# Editing a nanobody against a sigma-70 region 2 domain protein

The target was an RNA polymerase sigma-70 region 2 domain-containing protein from Sphingobacteriia.

Target sequence: MKEFEKYTDGEVIQKVVKGETKLFEIIIRRYNPFLYKIGRSYNYKHEDTQDLMQDTFIDVFIGLPKFENRSTLKTWIIKIMLNNCYKMQQKWSAKV

Starting nanobody, numbered sequentially rather than by an antibody scheme: QVKLQQSGGGLVQPGGSLRLSCAASESISNLLVAGWYRQAPGNQRELVATIFLEFRITYADSVKGRFTISRDNAKNTVYLQMNNLEPGDTAVYYCNLRLLGRGGESEDYWGQGTQVTVSS

Predicted structure:
């Protein structure tokens, strides 16, 4: 647990991509608070916000091998979360 | 292709306990997400619990504190321990495993469903 303070985002990414997938928990812990605030700012309920955060971290995990460092990891994760929040809003409007 | 075999359901009195199992036909070392869902007659399927990788666990509010999701990679099995069961927990329970494919795609696999009935 204290080991998450040991690694930069870049170091975590490299280790996770090489197969140390448990270290992805570090990314989750670092960015949970930011993603939660985003979901709540869209007025999603706690449960829906948690669902969106999980979807976001799944997307991030799958996309890590292709992350190009054109932005910070934080910016990239937030962009994915915002996109997921937008998609859910469209889904509700379309009565899916 | 991965096949999921569910077991552990049945009839139980209120306050009782059941443990649901979802056994995969292949290794689940590439498991991204495991989930348990339930569907009562006339209702939509609803999320009960999920586990992402091995550590991020989410529960529906209606089951929090009573149900526990877990996984055992050695047995390629995901579990749902259900305690203090209530009549409102009566439903068919489905497991869902999302596995990471070779090309980076994920694939969902669903179990056949297990009836849980809670009645006095």
């Amino acid at each position: 647990m204290k080991e998450f303070e040991k690694y930069t985002d870049g170091e975590v990414i490299q280790k996770v991509v090489k197969g140390e997938t448990k270290l992805f928990e570090i990314i989750i812990r670092r960015y949970n608070p930011f993603l939660y605030k985003i979901g709540r700012s869209y007025n999603y309920k706690h449960e829906d916000t948690q669902d969106l955060m999980q979807d976001t971290f799944i997307d991030v995990f799958i996309g890590l091998p292709k992350f190009e460092n054109r932005s910070t990891l934080k910016t990239w994760i937030i962009k994915i979360m915002l996109n997921n929040c937008y998609k859910m809003q469209q889904k509700w409007s379309a009565k899916v | 292709q991965v096949k999921l075999q569910q077991s552990g359901g049945g009839l139980v009195q209120p306050g009782g306990s059941l443990r649901l199992s979802c056994a995969a036909s292949e290794s689940i070392s590439n498991l991204l997400v495991a989930g348990w869902y339930r569907q009562a007659p006339g209702n939509q399927r609803e999320l009960v619990a999920t586990i992402f990788l091995e550590f991020r666990i989410t529960y529906a509010d209606s089951v929090k504190g009573r149900f526990t999701i877990s996984r055992d990679n050695a047995k390629n099995t995901v579990y749902l321990q259900m305690n203090n069961l209530e009549p409102g927990d009566t439903a068919v329970y489905y497991c869902n495993l999302r596995l990471l494919g070779r090309g980076g795609e994920s694939e969902d696999y669903w179990g056949q469903g297990t009836q849980v009935t809670v009645s006095s």

All structures, and all verdicts on whether an edit strengthened, weakened or preserved binding, were computed rather than measured.

## Mutant 1: V33L, R56H, G104E

Let's talk about V33L, R56H and G104E. Together they were predicted to help binding, and this mutant replaced the start as the running best.

In CDR1, the longer L33 kept valine's contact with target I58 and also reached Q54. In CDR2, R56 had hydrogen-bonded to target N32 and Q50, whereas H56 bonded to E25 and lay against I28. In CDR3, G104 had only grazed target I62, but E104 formed a salt bridge with K66. Any of the three could have contributed.

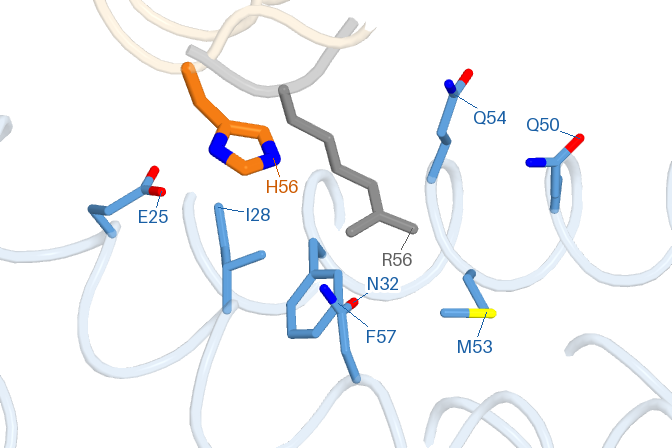
R56H near target E25, I28, N32 and Q50, with the old side chain gray, the new one orange and target residues blue. Only one of the repeated predictions is pictured each time, with dashes for its possible hydrogen bonds; the description keeps to bonds found in a majority of the models.

## Mutant 2: L32F, L33T, R98K, S106G

The predicted affinity conferred by L32F, L33T, R98K and S106G trailed far behind that of the running best, so the edits were dropped.

No reliable complex emerged, leaving only the old contacts to reason from. Binder L32 had rested on target F61 and I62, L33 on Q54 and I58, and R98 had paired with D55, while S106 was peripheral. Lysine preserved the charge, but a bulky ring beside a small polar threonine may have spoiled CDR1's fit.

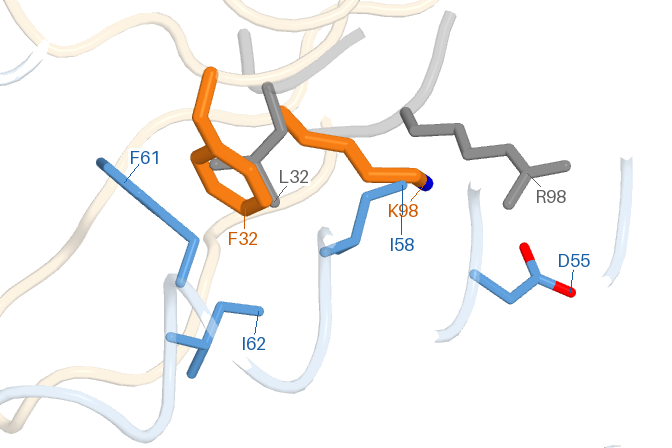
L32F and R98K with target D55, I58, F61 and I62.

## Mutant 3: F52H, F55W, H56K

Following F52H, F55W and H56K, the binder was expected to bind far less tightly, and the running best stood.

This CDR2 variant could not be placed with confidence. Binder F52 had covered a hydrophobic patch of target F24, I28, F57 and I58, where polar histidine was plausibly a poor substitute. Tryptophan also added bulk beside target K22 and E25, and lysine removed the ring that had bonded to E25.

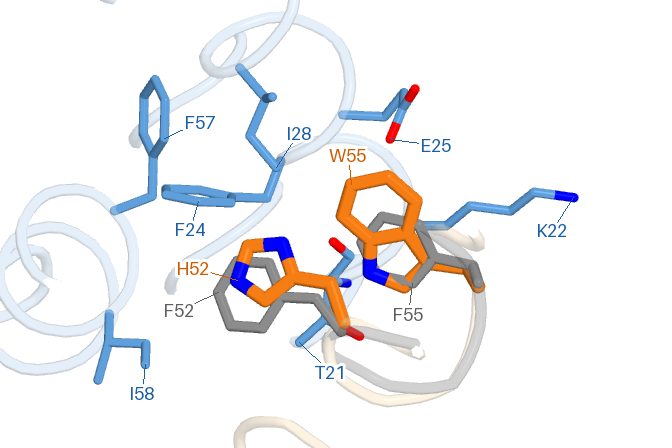
F52H and F55W laid onto the earlier design's pose, near target K22, F24, E25, I28, F57 and I58.

## Mutant 4: F52M, F55E, L100Y, E104Q

For the binder carrying F52M, F55E, L100Y and E104Q, modelled association was disfavored relative to the running best, which was retained.

Binder M52 kept target I28 and F57 and added Q54, but lost F24 and I58. Where F55 had packed against target K22 and E25, glutamate only brushed K22, perhaps repelled by E25. Neutral Q104 traded the salt bridge to target K66 for a hydrogen bond. These losses apparently outweighed binder Y100 reaching target F61 as well as I62.

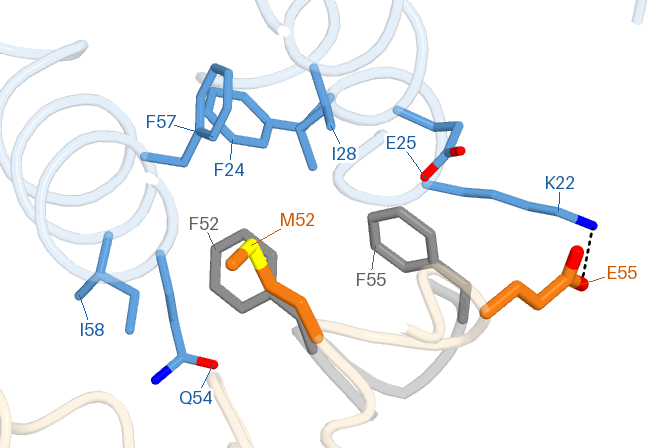
F52M and F55E with target K22, F24, E25, I28, Q54, F57 and I58.

## Mutant 5: L33Q, L53I, E104M, S106M

Versus the running best, the L33Q, L53I, E104M and S106M variant was predicted to be a much weaker binder, and it was discarded.

It had no dependable pose. Glutamine put a polar group where binder L33 had met target I58, and isoleucine reshaped the side chain lying on target F24 and F61. M104 could not form a salt bridge to target K66, and M106 added bulk near I58 and I62. No single cause could be picked out.

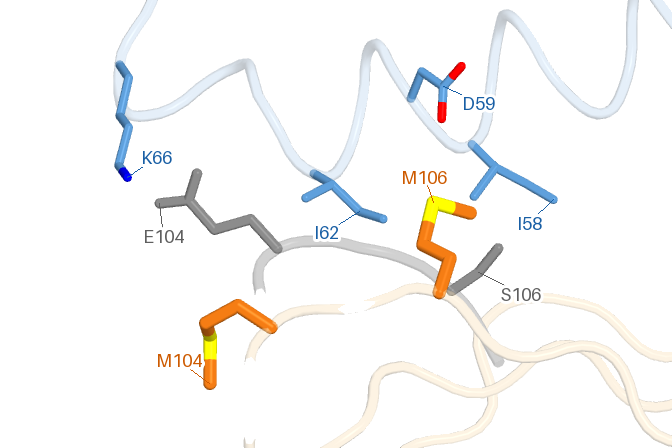
E104M and S106M laid onto the earlier design's pose, near target I58, D59, I62 and K66.

## Mutant 6: L32V, L33I, L53M

With L32V, L33I and L53M introduced, the computed affinity fell sharply, and none was kept.

These three binder leucines had collectively covered target F24, Q54, I58, F61 and I62. Every replacement was hydrophobic, yet the model found no convincing complex. Shape probably mattered: valine and isoleucine branch nearer the backbone than leucine, and methionine is unbranched.

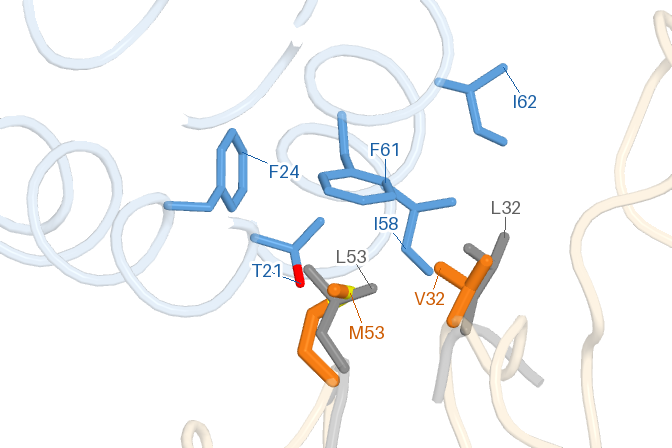
L53M and L32V with target F24, I58, F61 and I62.

## Mutant 7: F52L, R98K

Let's talk about F52L and R98K. The pair was predicted to improve binding and was carried forward as the running best.

Of the target residues F52 had covered (F24, I28, F57 and I58), leucine kept only I58. Binder K98 preserved the salt bridge to target D55 but lost arginine's contact with I58. Their neighbors adjusted: binder L32 moved from target F61 and I62 to I58, L33 loosened from I58, and F55 gained F24. Smaller side chains may have let the loops settle better, though the contacts alone did not explain the gain.

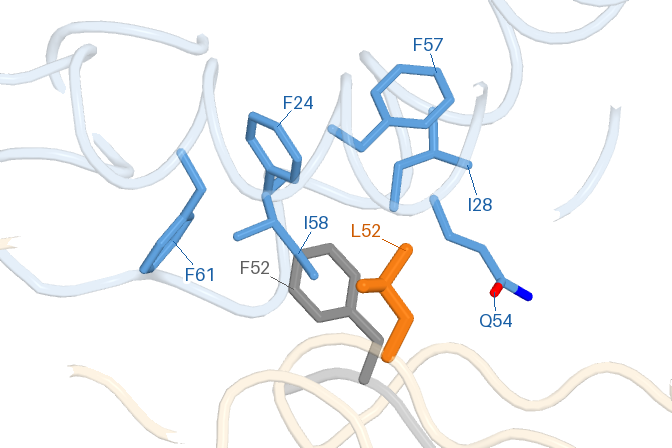
F52L among target F24, I28, F57, I58 and F61.

## Mutant 8: L52F, H56R, K98R

The affinity conferred by L52F, H56R and K98R was computed to lie far below that of the running best, which stayed in place.

No trustworthy pose was found. Two edits simply undid mutant 7, so this sequence differed from mutant 1 only by H56R. That implicated the loss of binder H56, which had engaged target E25 and I28. The starting design had accommodated arginine, however, so the preference probably depended on the other residues present.

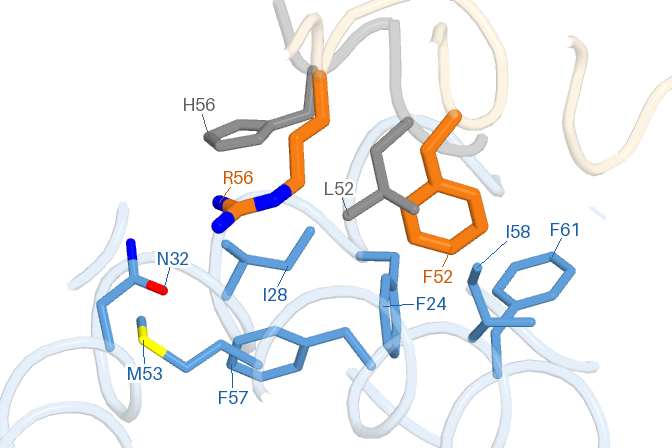
L52F and H56R with target F24, I28, N32, F57 and I58.

## Mutant 9: L32N, L52I

Following L32N and L52I, binding was predicted to be much looser, so both leucines stayed.

Each of these binder residues had packed against target I58, and their replacements yielded no credible complex. Asparagine offered an amide to a nonpolar side chain, while isoleucine moved the branch point. Either might have disturbed the packing.

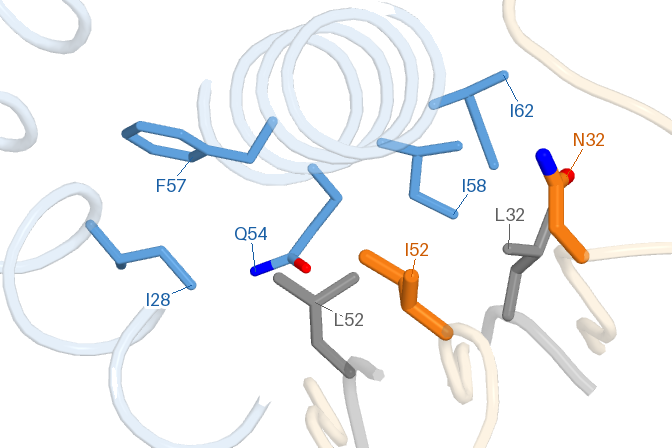
L52I and L32N with target I28, Q54, F57, I58 and I62.

## Mutant 10: L33F, L52A, L53D, T58D

For the binder carrying L33F, L52A, L53D and T58D, predicted association was strongly disfavored, and the running best was unchanged.

The binding pose was too uncertain to read. Alanine removed most of the side chain that had met target I58, and D53 replaced a leucine on target F24 and F61 with a charge, which is usually costly to bury. Binder L33 and T58 had made only glancing contacts, though their replacements could also have mattered.

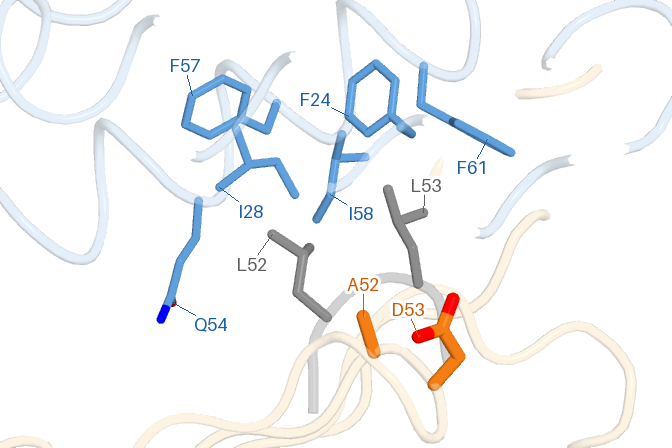
L52A and L53D laid onto the earlier design's pose, near target F24, I58 and F61.

## Mutant 11: L99Y, L100K

Versus the running best, the L99Y and L100K variant was probably about as good a binder by prediction, and it was not adopted.

Binder position 99 made no lasting contact either way, and K100 gave up leucine's packing on target I62. Binder L32 and E104 picked up I62, and T50 packed on target Q54, perhaps compensating. The salt bridges to target D55 and K66 both disappeared, suggesting that neither was indispensable.

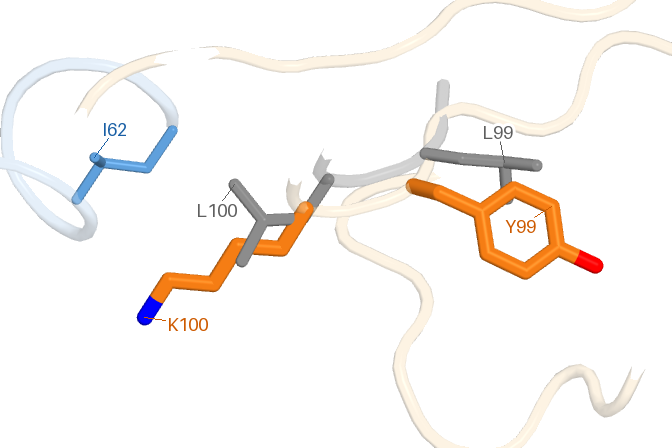
L100K and L99Y with target I62.

## Mutant 12: S29D, E54D, E105R, D108Q

With S29D, E54D, E105R and D108Q introduced, the predicted affinity rose, making this the running best.

None of these binder positions touched the target consistently, before or after, so contacts did not explain the result. The set made the binder less negative, which might have suited a target face bearing E25, D51 and D55. Altered loop conformations were another possibility.

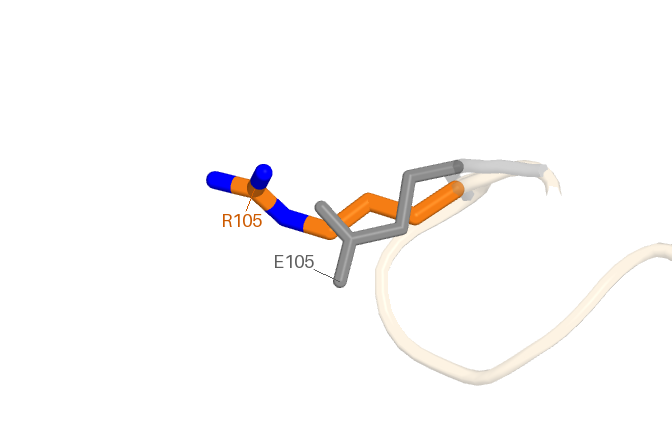
E105R, with no target residue close enough to be drawn.

## Mutant 13: L32G, L33Y, F55I

Let's talk about L32G, L33Y and F55I. They were predicted to hurt binding and were left behind.

Without a side chain, binder G32 scarcely reached target I58. I55 kept target K22, F24 and E25 but lost I28. Binder Y33 gained a hydrogen bond to target Q54, while T50 lost its own. Binder L52, L53 and D54 made new contacts with target F57, I58 and K22 respectively, but these apparently did not offset the losses.

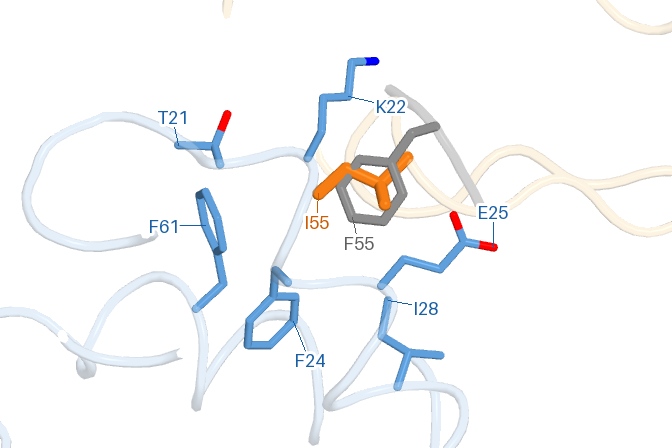
F55I with target K22, F24, E25 and I28.

## Mutant 14: L99Y, L100K, G101T, R102P

The modelled affinity conferred by L99Y, L100K, G101T and R102P trailed that of the running best, so they were rejected.

Binder position 100 again lost target I62, and the other three had no stable contact before or after. Binder F55 exchanged target I28 for T21, and E104 packed on K66. Because the first two edits had been roughly neutral in mutant 11, replacing glycine and adding proline may have constrained CDR3 unhelpfully, although the background also differed.

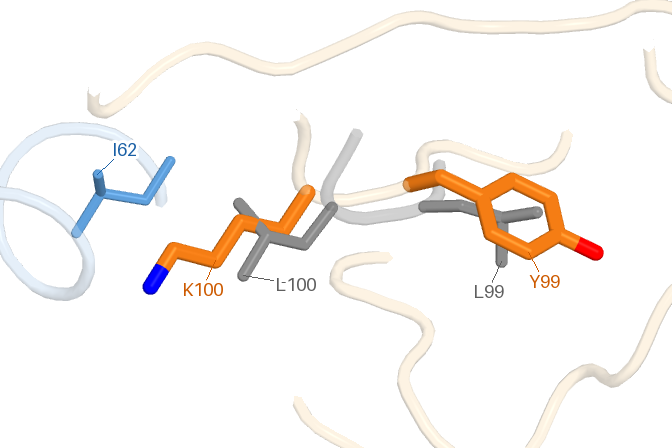
L100K and L99Y alongside target I62.

## Mutant 15: H56Y, K98R

Following H56Y and K98R, the binder was expected to bind less tightly, and the running best held.

Binder Y56 still packed on target E25 and I28, but its hydrogen bond went to N32 instead of E25, and neighboring F55 lost I28. Binder R98 kept the bridge to target D55 and regained I58. The longer tyrosine may have unsettled CDR2, though its effect could not be separated from the arginine's.

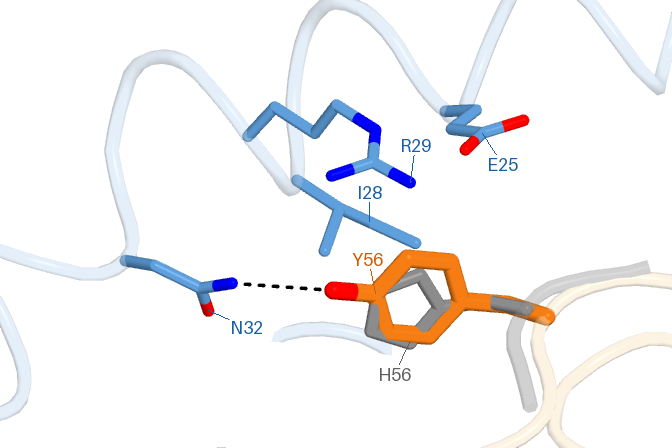
H56Y with target E25, I28, R29 and N32.

## Mutant 16: L33E, T50I, T58S

For the binder carrying L33E, T50I and T58S, computed association was heavily disfavored, and the edits were not kept.

Binder I50 packed on target Q54 but lacked the hydroxyl that had hydrogen-bonded to it. E33, like leucine, only skimmed target Q54 and I58, but brought a negative charge near acidic D55. Binder S58 lost a faint contact with target Q50. The missing bond and the added charge were the likeliest causes.

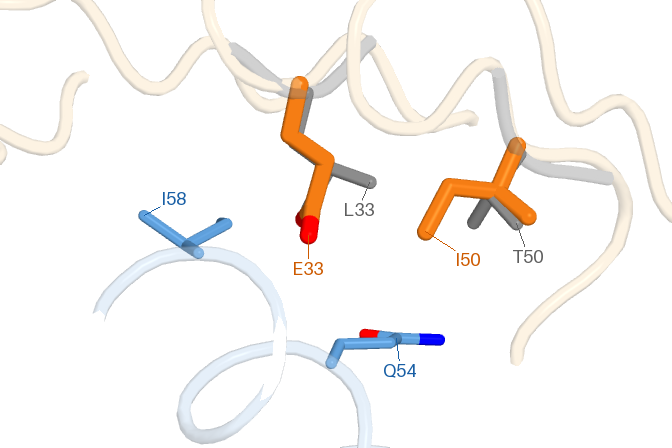
L33E and T50I with target Q54 and I58.

## What this target wants from a binder

The overall best was mutant 12, which combined the edits of mutants 1, 7 and 12. It was predicted to bind far better than the start, with moderate confidence in its interface.

Final sequence: QVKLQQSGGGLVQPGGSLRLSCAASESIDNLLLAGWYRQAPGNQRELVATILLDFHITYADSVKGRFTISRDNAKNTVYLQMNNLEPGDTAVYYCNLKLLGRGERSEQYWGQGTQVTVSS

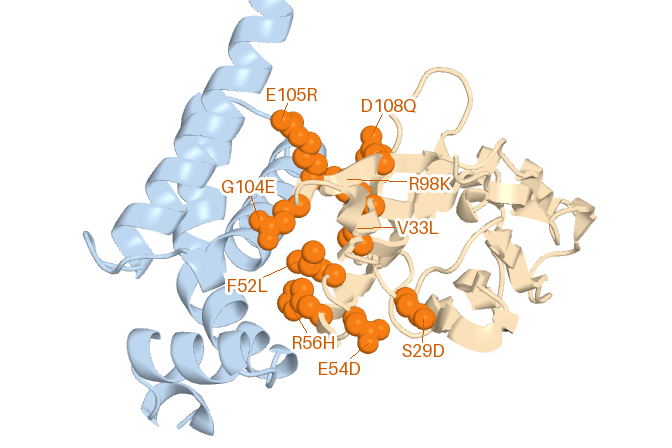
The whole final complex, with the target pale blue, the binder pale orange and side chains that differ from the start as orange spheres.

The predictions favored hydrophobic side chains against the target's helices: binder L32 and L52 on target I58, L53 on F24 and F61, and F55 across K22, F24, E25 and I28. Leucine was also favored at binder position 33, despite its light contact, while L100 on target I62 appeared more negotiable.

Around that core, they favored binder H56 hydrogen-bonding to target E25 and T50 to Q54, with the backbone of framework L47 bonding to target E47. Binder K98 and E104 complemented target D55 and K66, although one mutant lost both bridges at little predicted cost.

The predictions disfavored sets of edits that put polar or charged groups at binder positions 32, 33, 52, 53 or 55, or that removed T50 or H56. Even conservative hydrophobic swaps could be costly, and more contacts did not guarantee a better design. Because every mutant combined edits, most of these preferences remained inferences about individual residues.